# Side-chain requirements for a minibinder against a pimeloyl-ACP methyl ester carboxylesterase

The site on this Actinomycetes pimeloyl-ACP methyl ester carboxylesterase posed a mixed chemical problem. It combined positively charged arginines, small hydroxyl-bearing side chains and a stretch containing phenylalanine and proline, so a binder had to accommodate charged, polar and nonpolar groups on one surface. The starting design was a 67-residue minibinder that met the site with two helices. All structures, and every gain, loss or neutral effect described here, were computational estimates rather than measurements.

Target sequence: MVLVHGAYADGSSWSKVIPMLQAAGMNVIAVQNPLTSLADDVAATNFALSRLDGPTVLAAHSYGGTVISQIGLARNVTGLVYVAARAPEAGEDFAALAAKFPTPPVNSGVITSDGFKYLSQSAFLRDFANGVPRKQALELYAAQGPLAVAPPTTSVAAWHKKPTWYAVSKNDRTINPELERFMARRMKATTVEVDAGHLSLVTHPEVISRLILQACAKN

Starting binder sequence: MTKKEYEEEMADLFASFPKQLIDLVEYVKRMGGKLDSPEAMKKLKKIIREFKKDKELIIKQFEEDNA

Backbone model:
């Protein structure tokens, strides 16, 4: 299986999920995507996918949902798992979709510099990592990967063709929970709701691992 | 948490609260709604509740680290 991190993060955001999947006998790769463009992140994720033989589940957090929605038509991909993640239609203006829902608190803490976006420390701790113990949230902040400002527009929506699972974060301050529910319903995803902030893969790794393993068992 | 970090986080929290209120007003207008509707009032109450919780967490963290 391949695990895809979001913006303002790296592959270490999966660090609590990875050992649970390995204990269940899964061959796991967590990508280290550059966040420099959708094309670059798709290429890095495709490389990770090429290293695996046989049926493969893609799991994504946050922005990583855009990446797996683009690449998920690959022949060996058998399922798509979305964890508090974007799930766009092909060609969809995601900012316009998000504008149909209340503005997330994290937006006021986005800093743009030299063609990249990143989060201030206070917005990271309060709105991106809400619910994560401070020491761990500061470690994740230090590893924050900045996201290129260019909007990531997909040309396909793999979730139309592959089975989907969605973990909704009920206390998400980064992607509005009603937007998460809308995307989960639109995809007809097998859905769980988690009493978590945006980083449910960090605070509720057992719930997230169970959802991923459920997707693996169906294939 | 240091005293400097406490002061910075508290200042950022107090700066973010008016921005969240402005964002709520803009959202309600964008959707053609009323600011005094039950839906808008529910969202306002959530913003206030989260602000109070965030403030208490900053205070608690500072007190624990400096006890």
């Amino acid at each position: 299986m391949v695990l895809v991190h979001g913006a303002y993060a790296d592959g270490s955001s999966w660090s609590k999920v990875i050992p649970m999947l390995q204990a269940a006998g899964m061959n796991v790769i967590a990508v280290q995507n550059p966040l420099t463009s959708l094309a670059d992140d798709v290429a890095a994720t495709n490389f990770a996918l090429s290293r695996l033989d046989g049926p493969t589940v893609l799991a994504a957090h946050s922005y990583g949902g855009t990446v797996i929605s683009q690449i998920g038509l690959a022949r060996n991909v058998t399922g798509l798992v979305y964890v508090a993640a974007r799930a766009p239609e092909a060609g969809e203006d995601f900012a316009a979709l998000a504008a149909k829902f209340p503005t997330p608190p994290v937006n006021s803490g986005v800093i743009t510099s030299d063609g990249f976006k990143y989060l201030s420390q206070s917005a990271f701790l309060r709105d991106f990592a809400n619910g994560v113990p401070r020491k761990q949230a500061l470690e994740l902040y230090a590893a924050q990967g900045p996201l290129a400002v260019a909007p990531p527009t997909t040309s396909v929506a793999a979730w139309h063709k592959k089975p989907t699972w969605y973990a909704v974060s009920k206390n998400d301050r980064t992607i509005n929970p009603e937007l998460e529910r809308f995307m989960a319903r639109r995809m007809k995803a097998t859905t769980v709701e988690v009493d978590a902030g945006h980083l449910s893969l960090v605070t509720h790794p057992e719930v997230i691992s169970r959802l991923i393993l459920q997707a693996c068992a169906k294939n | 948490m240091t005293k400097k970090e406490y002061e910075e986080e508290m200042a950022d929290l107090f700066a973010s609260f008016p921005k969240q209120l402005i964002d709520l007003v803009e959202y309600v207008k964008r959707m053609g709604g009323k600011l005094d509707s039950p839906e808008a009032m529910k969202k306002l109450k959530k913003i206030i509740r989260e602000f109070k919780k965030d403030k208490e967490l900053i205070i608690k963290q500072f007190e624990e680290d400096n006890a």

Each variant was compared with the baseline, meaning the best design up to that point, initially the starting sequence. All substitutions were in the binder.

## The arginine contacts and the C-terminus

Under E5Q, R30K and D54N, the predicted interface became much weaker. The variant could not be placed reliably, so its contacts were unknown. In the baseline's first helix, E5 grazed target R134, and R30 lay against target A99 and hydrogen-bonded to its backbone. In the second helix, D54 touched target R126 and formed a salt bridge with target R173. Neutralizing acids beside arginines may have been costly, as may losing the guanidinium group, but the effects could not be separated.

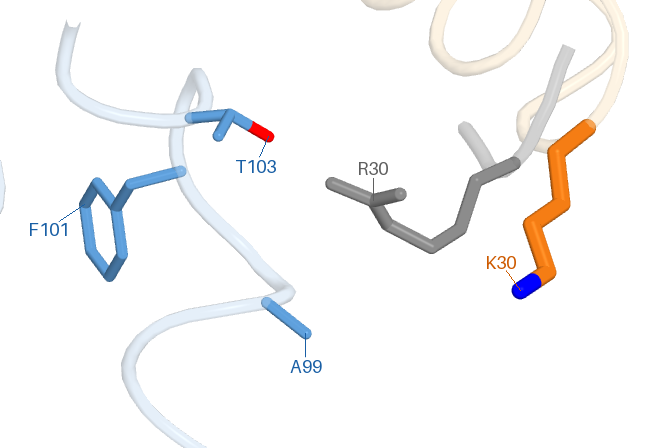
R30K is overlaid on the baseline pose near target A99, F101 and T103, with the old side chain gray, the new one orange and target residues blue. The close-ups each come from a single predicted structure, whose polar contacts are dashed; the text follows the consensus of the predictions, so the two can differ.

Once E9T, L13F and D54E were introduced, the modelled interaction weakened sharply, and no dependable pose emerged. Binder E9 had formed a salt bridge with target R134, which threonine could not reproduce. Phenylalanine added bulk where L13 had only brushed target R126, and glutamate lengthened the acid that had paired with target R173. Preserving the charge at position 54 was not enough in this combination.

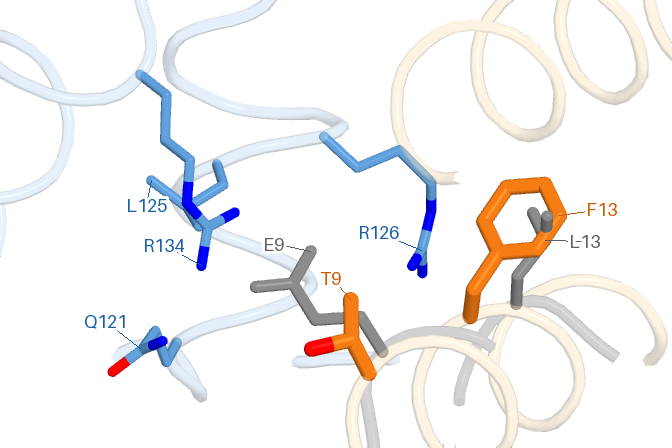
E9T and L13F are overlaid on the baseline pose near target Q121, L125, R126 and R134.

With A67P engineered into the binder, the target was predicted to find it a looser partner. Neither alanine nor proline at this C-terminal loop position made lasting contact with the target. Elsewhere, binder D12 gained a salt bridge with target R126, so the contacts did not explain the decline.

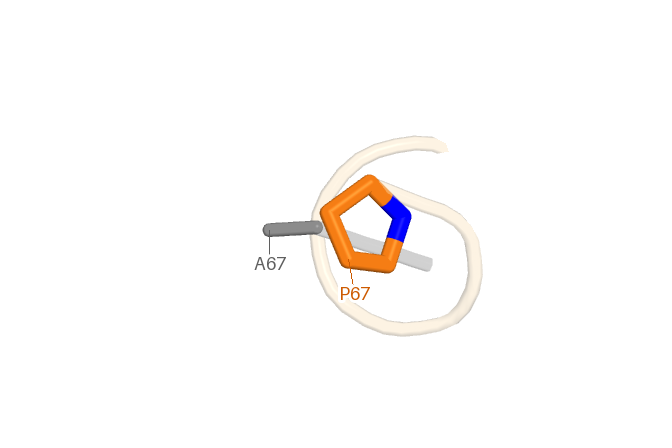
A67P is shown with no target residue close enough to be drawn.

## The first helix along target residues 99–108

Under D23N, the predicted interface became much stronger, and this variant became the baseline. Aspartate and asparagine both rested against target T103, but contacts appeared elsewhere. Binder Q20 hydrogen-bonded to target S108, R30 added a hydrogen bond to the backbone of target F101, and D12 formed a salt bridge with target R126. Asparagine is close to aspartate in size but is neutral and can donate hydrogen bonds. Removing a charge from beside an uncharged loop may have let the helix settle more favorably.

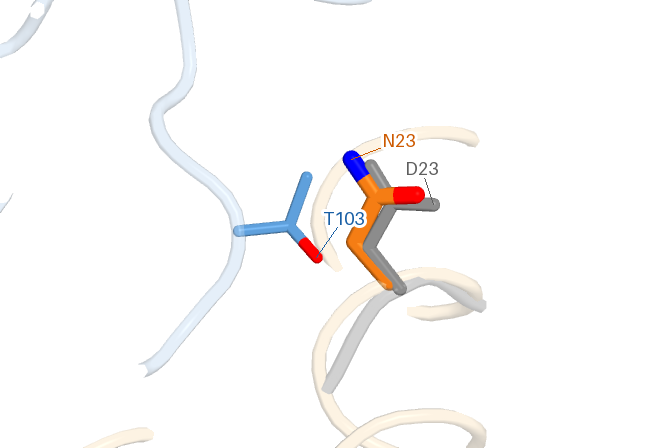
D23N is shown beside target T103.

Once Q20T was introduced, the computed interaction weakened greatly. Binder Q20 had lain against target P105 and hydrogen-bonded to target S108, whereas threonine kept no persistent contact. The shorter side chain probably could not span the gap, and its β-branching may also have suited the helix less well.

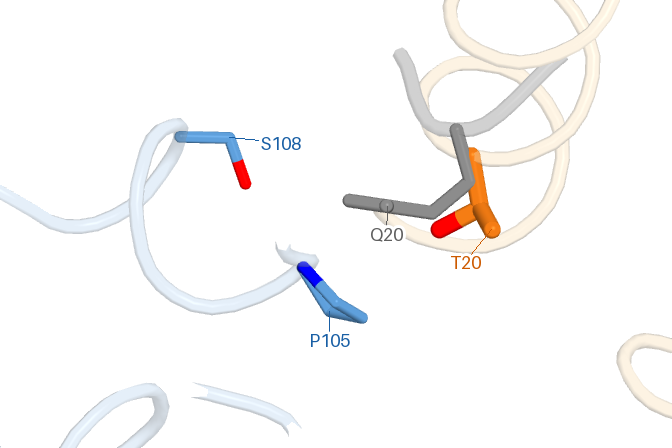
Q20T is shown near target P105 and S108.

With Y27F built in, the binder was predicted to be an essentially unchanged partner. Phenylalanine nestled against target F101 and P102 just as tyrosine had. This suggested that the hydroxyl contributed little, as would be expected of a largely nonpolar contact. The baseline retained Y27.

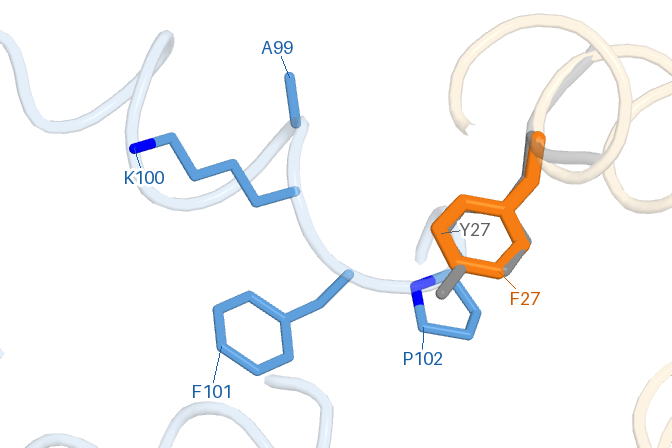
Y27F is shown among target A99, K100, F101 and P102.

## The second helix and target R173

Under A15K, E50D and L57K, the modelled interface became far weaker, and the binder's placement was uncertain. In the baseline, binder E50 lay against target R173 and formed a salt bridge with it, while A15 and L57 had no regular contact with the target. The two lysines may have added unfavorable positive charge near an arginine-rich surface or disturbed the binder's fold, but no substitution was tested alone.

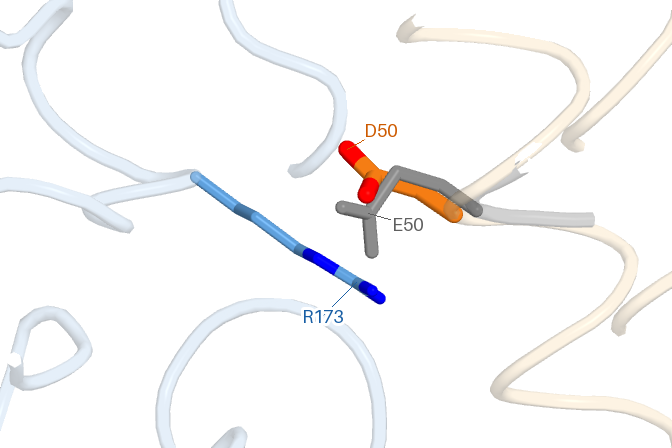
E50D is overlaid on the baseline pose beside target R173.

Once K43Y, E50D and A67P were introduced, the predicted interaction strengthened, and all three were carried into the new baseline. Tyrosine took over the contact that binder K43 had made with target P102. D50 preserved both the packing and the salt bridge with target R173, and P67 stayed clear of the target. An aromatic ring often sits well against proline, which offered a plausible explanation, although the gain could not be assigned to K43Y alone. E50D and A67P had each appeared in a poorer variant, showing that an outcome in one sequence context need not hold in another.

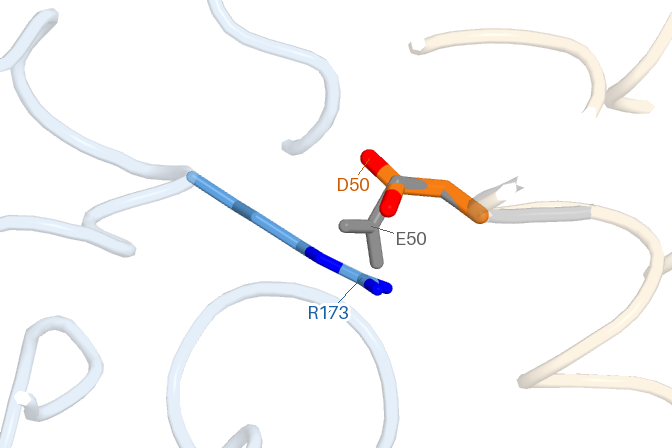
E50D is shown beside target R173.

## Positions across both helices and the N-terminus

With M1L, K19Y and Y27A engineered into the binder, the target was expected to find it a much looser partner. No credible pose was obtained. Binder M1, in the N-terminal loop, had touched target R134, K19 had skimmed target S108, and Y27 had covered target F101 and P102. Loss of the aromatic ring was a plausible cause, though the accompanying substitutions may have contributed.

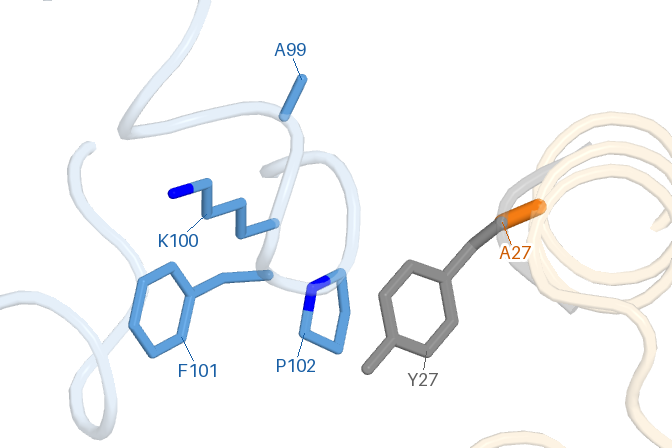
Y27A is overlaid on the baseline pose near target A99, K100, F101 and P102.

Under D12G, the predicted interface became neither appreciably stronger nor weaker. Binder D12 had rested on target S122 and formed a salt bridge with target R126, whereas glycine made only marginal contact with either. Binder E9 gained packing against target R134, perhaps in partial compensation. The D12 salt bridge therefore appeared dispensable, although the baseline kept it.

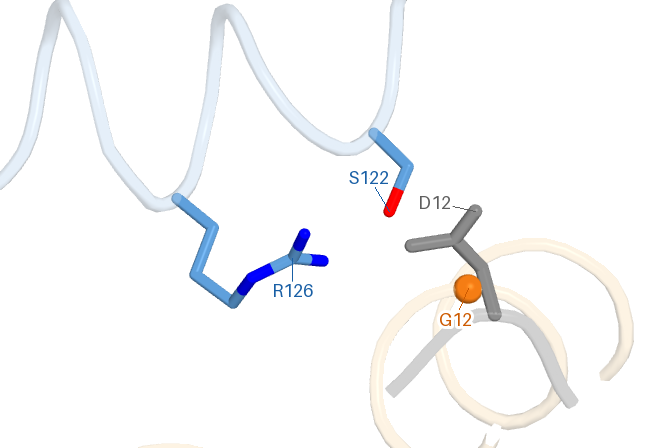
D12G is shown near target S122 and R126.

Once S16E, N23T and R30V were introduced, the computed interaction weakened markedly, leaving the binding geometry unresolved. Binder S16 had lightly touched target R126, N23 had met target T103, and R30 had hydrogen-bonded to the backbone of target A99 and F101. A valine side chain cannot form those bonds, and both valine and threonine are β-branched residues that tend to disfavor helices. Either effect may have mattered.

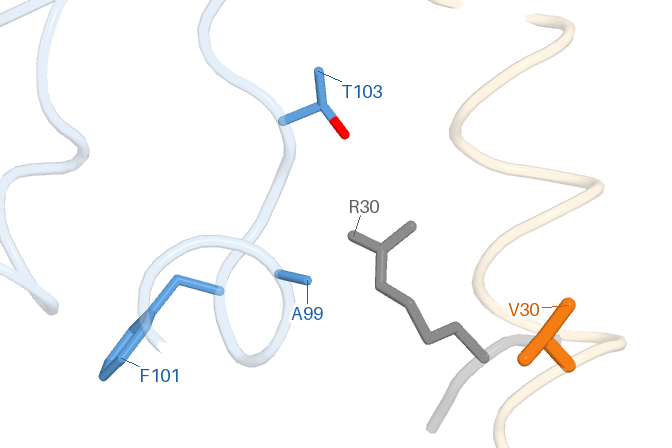
R30V is overlaid on the baseline pose near target A99, F101 and T103.

With Y27V built in, the binder was predicted to be a far looser partner. Valine still touched target F101 and P102, but binder R30 lost its hydrogen bond to the F101 backbone. Together with the neutral result for Y27F, this suggested that nonpolar character alone was insufficient. A broad ring probably filled the space better and helped keep R30 in position.

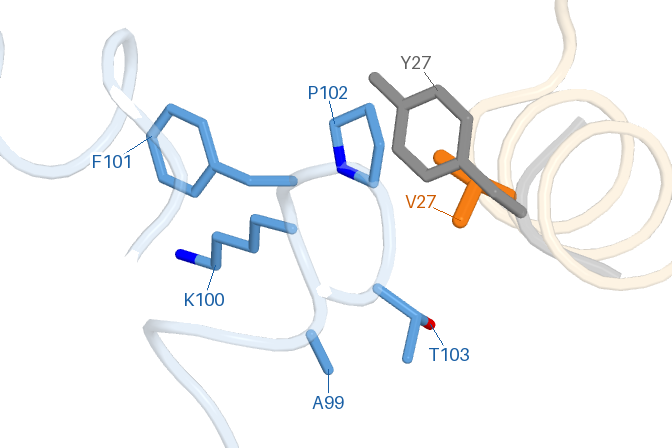
Y27V is shown among target A99, K100, F101, P102 and T103.

Under D12E, D50P and D54R, the modelled interface became much weaker, with no well-defined pose. Binder D12 had paired with target R126, and D50 and D54 had each paired with target R173. The first substitution preserved the charge, but the others removed both acidic partners of R173. Proline may also have distorted the second helix, and the new arginine may have repelled target R126 and R173.

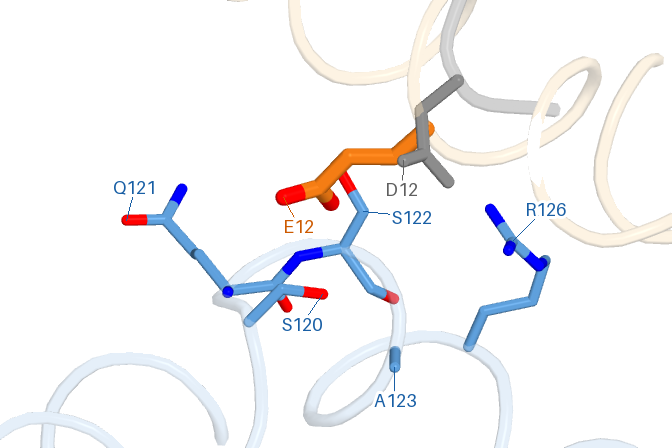
D12E is overlaid on the baseline pose near target residues including S122 and R126.

Once L13D, K19Y and R30V were introduced, the predicted interaction weakened severely, and the complex could not be modelled with confidence. Binder L13 and K19 had made only glancing contact with target R126 and S108, respectively. R30V again removed the side chain that bonded to the target backbone, while aspartate in place of leucine may have disrupted the binder's own packing. Their individual contributions remained unknown.

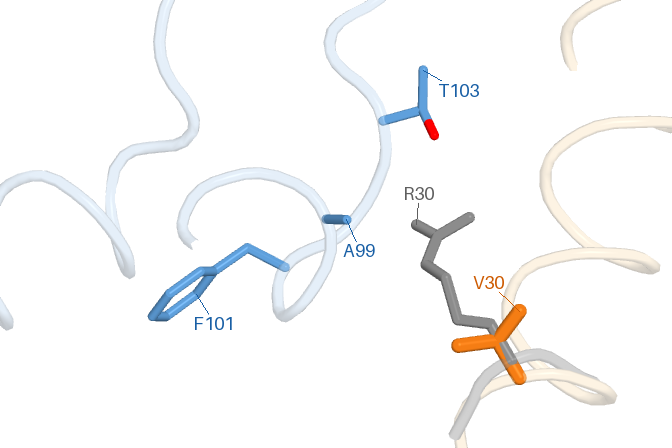
R30V is overlaid on the baseline pose beside target A99, F101 and T103.

With K19Y, Y27V and D54W engineered into the binder, the target was expected to find it a much looser partner, and no trustworthy pose was found. Y27V, already strongly unfavorable alone, removed the ring from target F101 and P102. Tryptophan replaced the acid at target R126 and R173 with a bulky neutral group. The effect of K19Y near target S108 could not be judged, because it had never been tested singly.

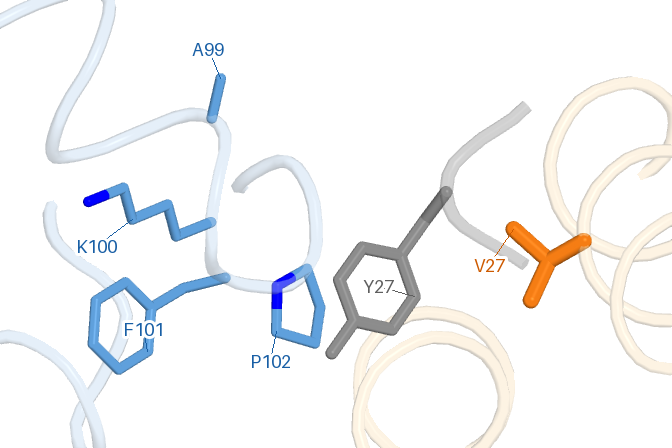
Y27V is overlaid on the baseline pose near target A99, K100, F101 and P102.

## The resulting complex

The best design carried D23N, K43Y, E50D and A67P. It was predicted to bind much better than the starting design, and its interface was modelled with confidence.

Best binder sequence: MTKKEYEEEMADLFASFPKQLINLVEYVKRMGGKLDSPEAMKYLKKIIRDFKKDKELIIKQFEEDNP

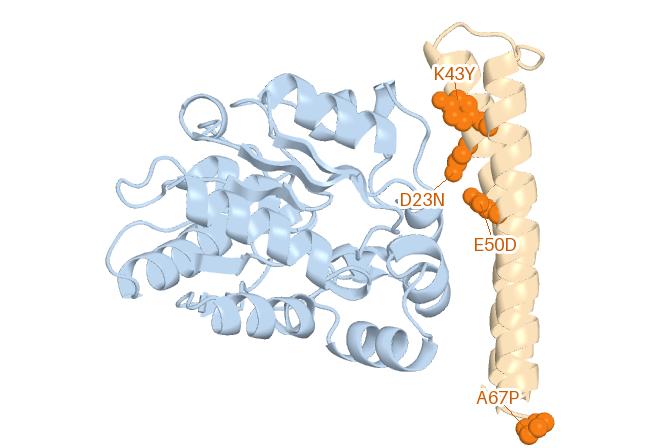
The whole complex is shown with the target pale blue, the binder pale orange and the side chains that differ from the start as orange spheres.

## What the target favors

The clearest predicted preferences lay along the binder's first helix. The predictions favored a long polar side chain, glutamine, at position 20 to reach target P105 and S108, and neutral asparagine over aspartate at position 23 beside target T103. Position 27 called for an aromatic ring, tyrosine or phenylalanine, against target F101 and P102.

Other preferences rested on modelled contacts and combined substitutions, and were less certain. These were arginine at binder position 30 for the backbone of target A99 and F101, tyrosine at 43 against target P102, acids at 50 and 54 for target R173, and glutamates at 5 and 9 for target R134. The acid at position 12 appeared optional.

The predictions argued against short, β-branched side chains at binder positions 20 and 27. More tentatively, they disfavored replacing R30 or stripping away the acids that faced target R134 and R173.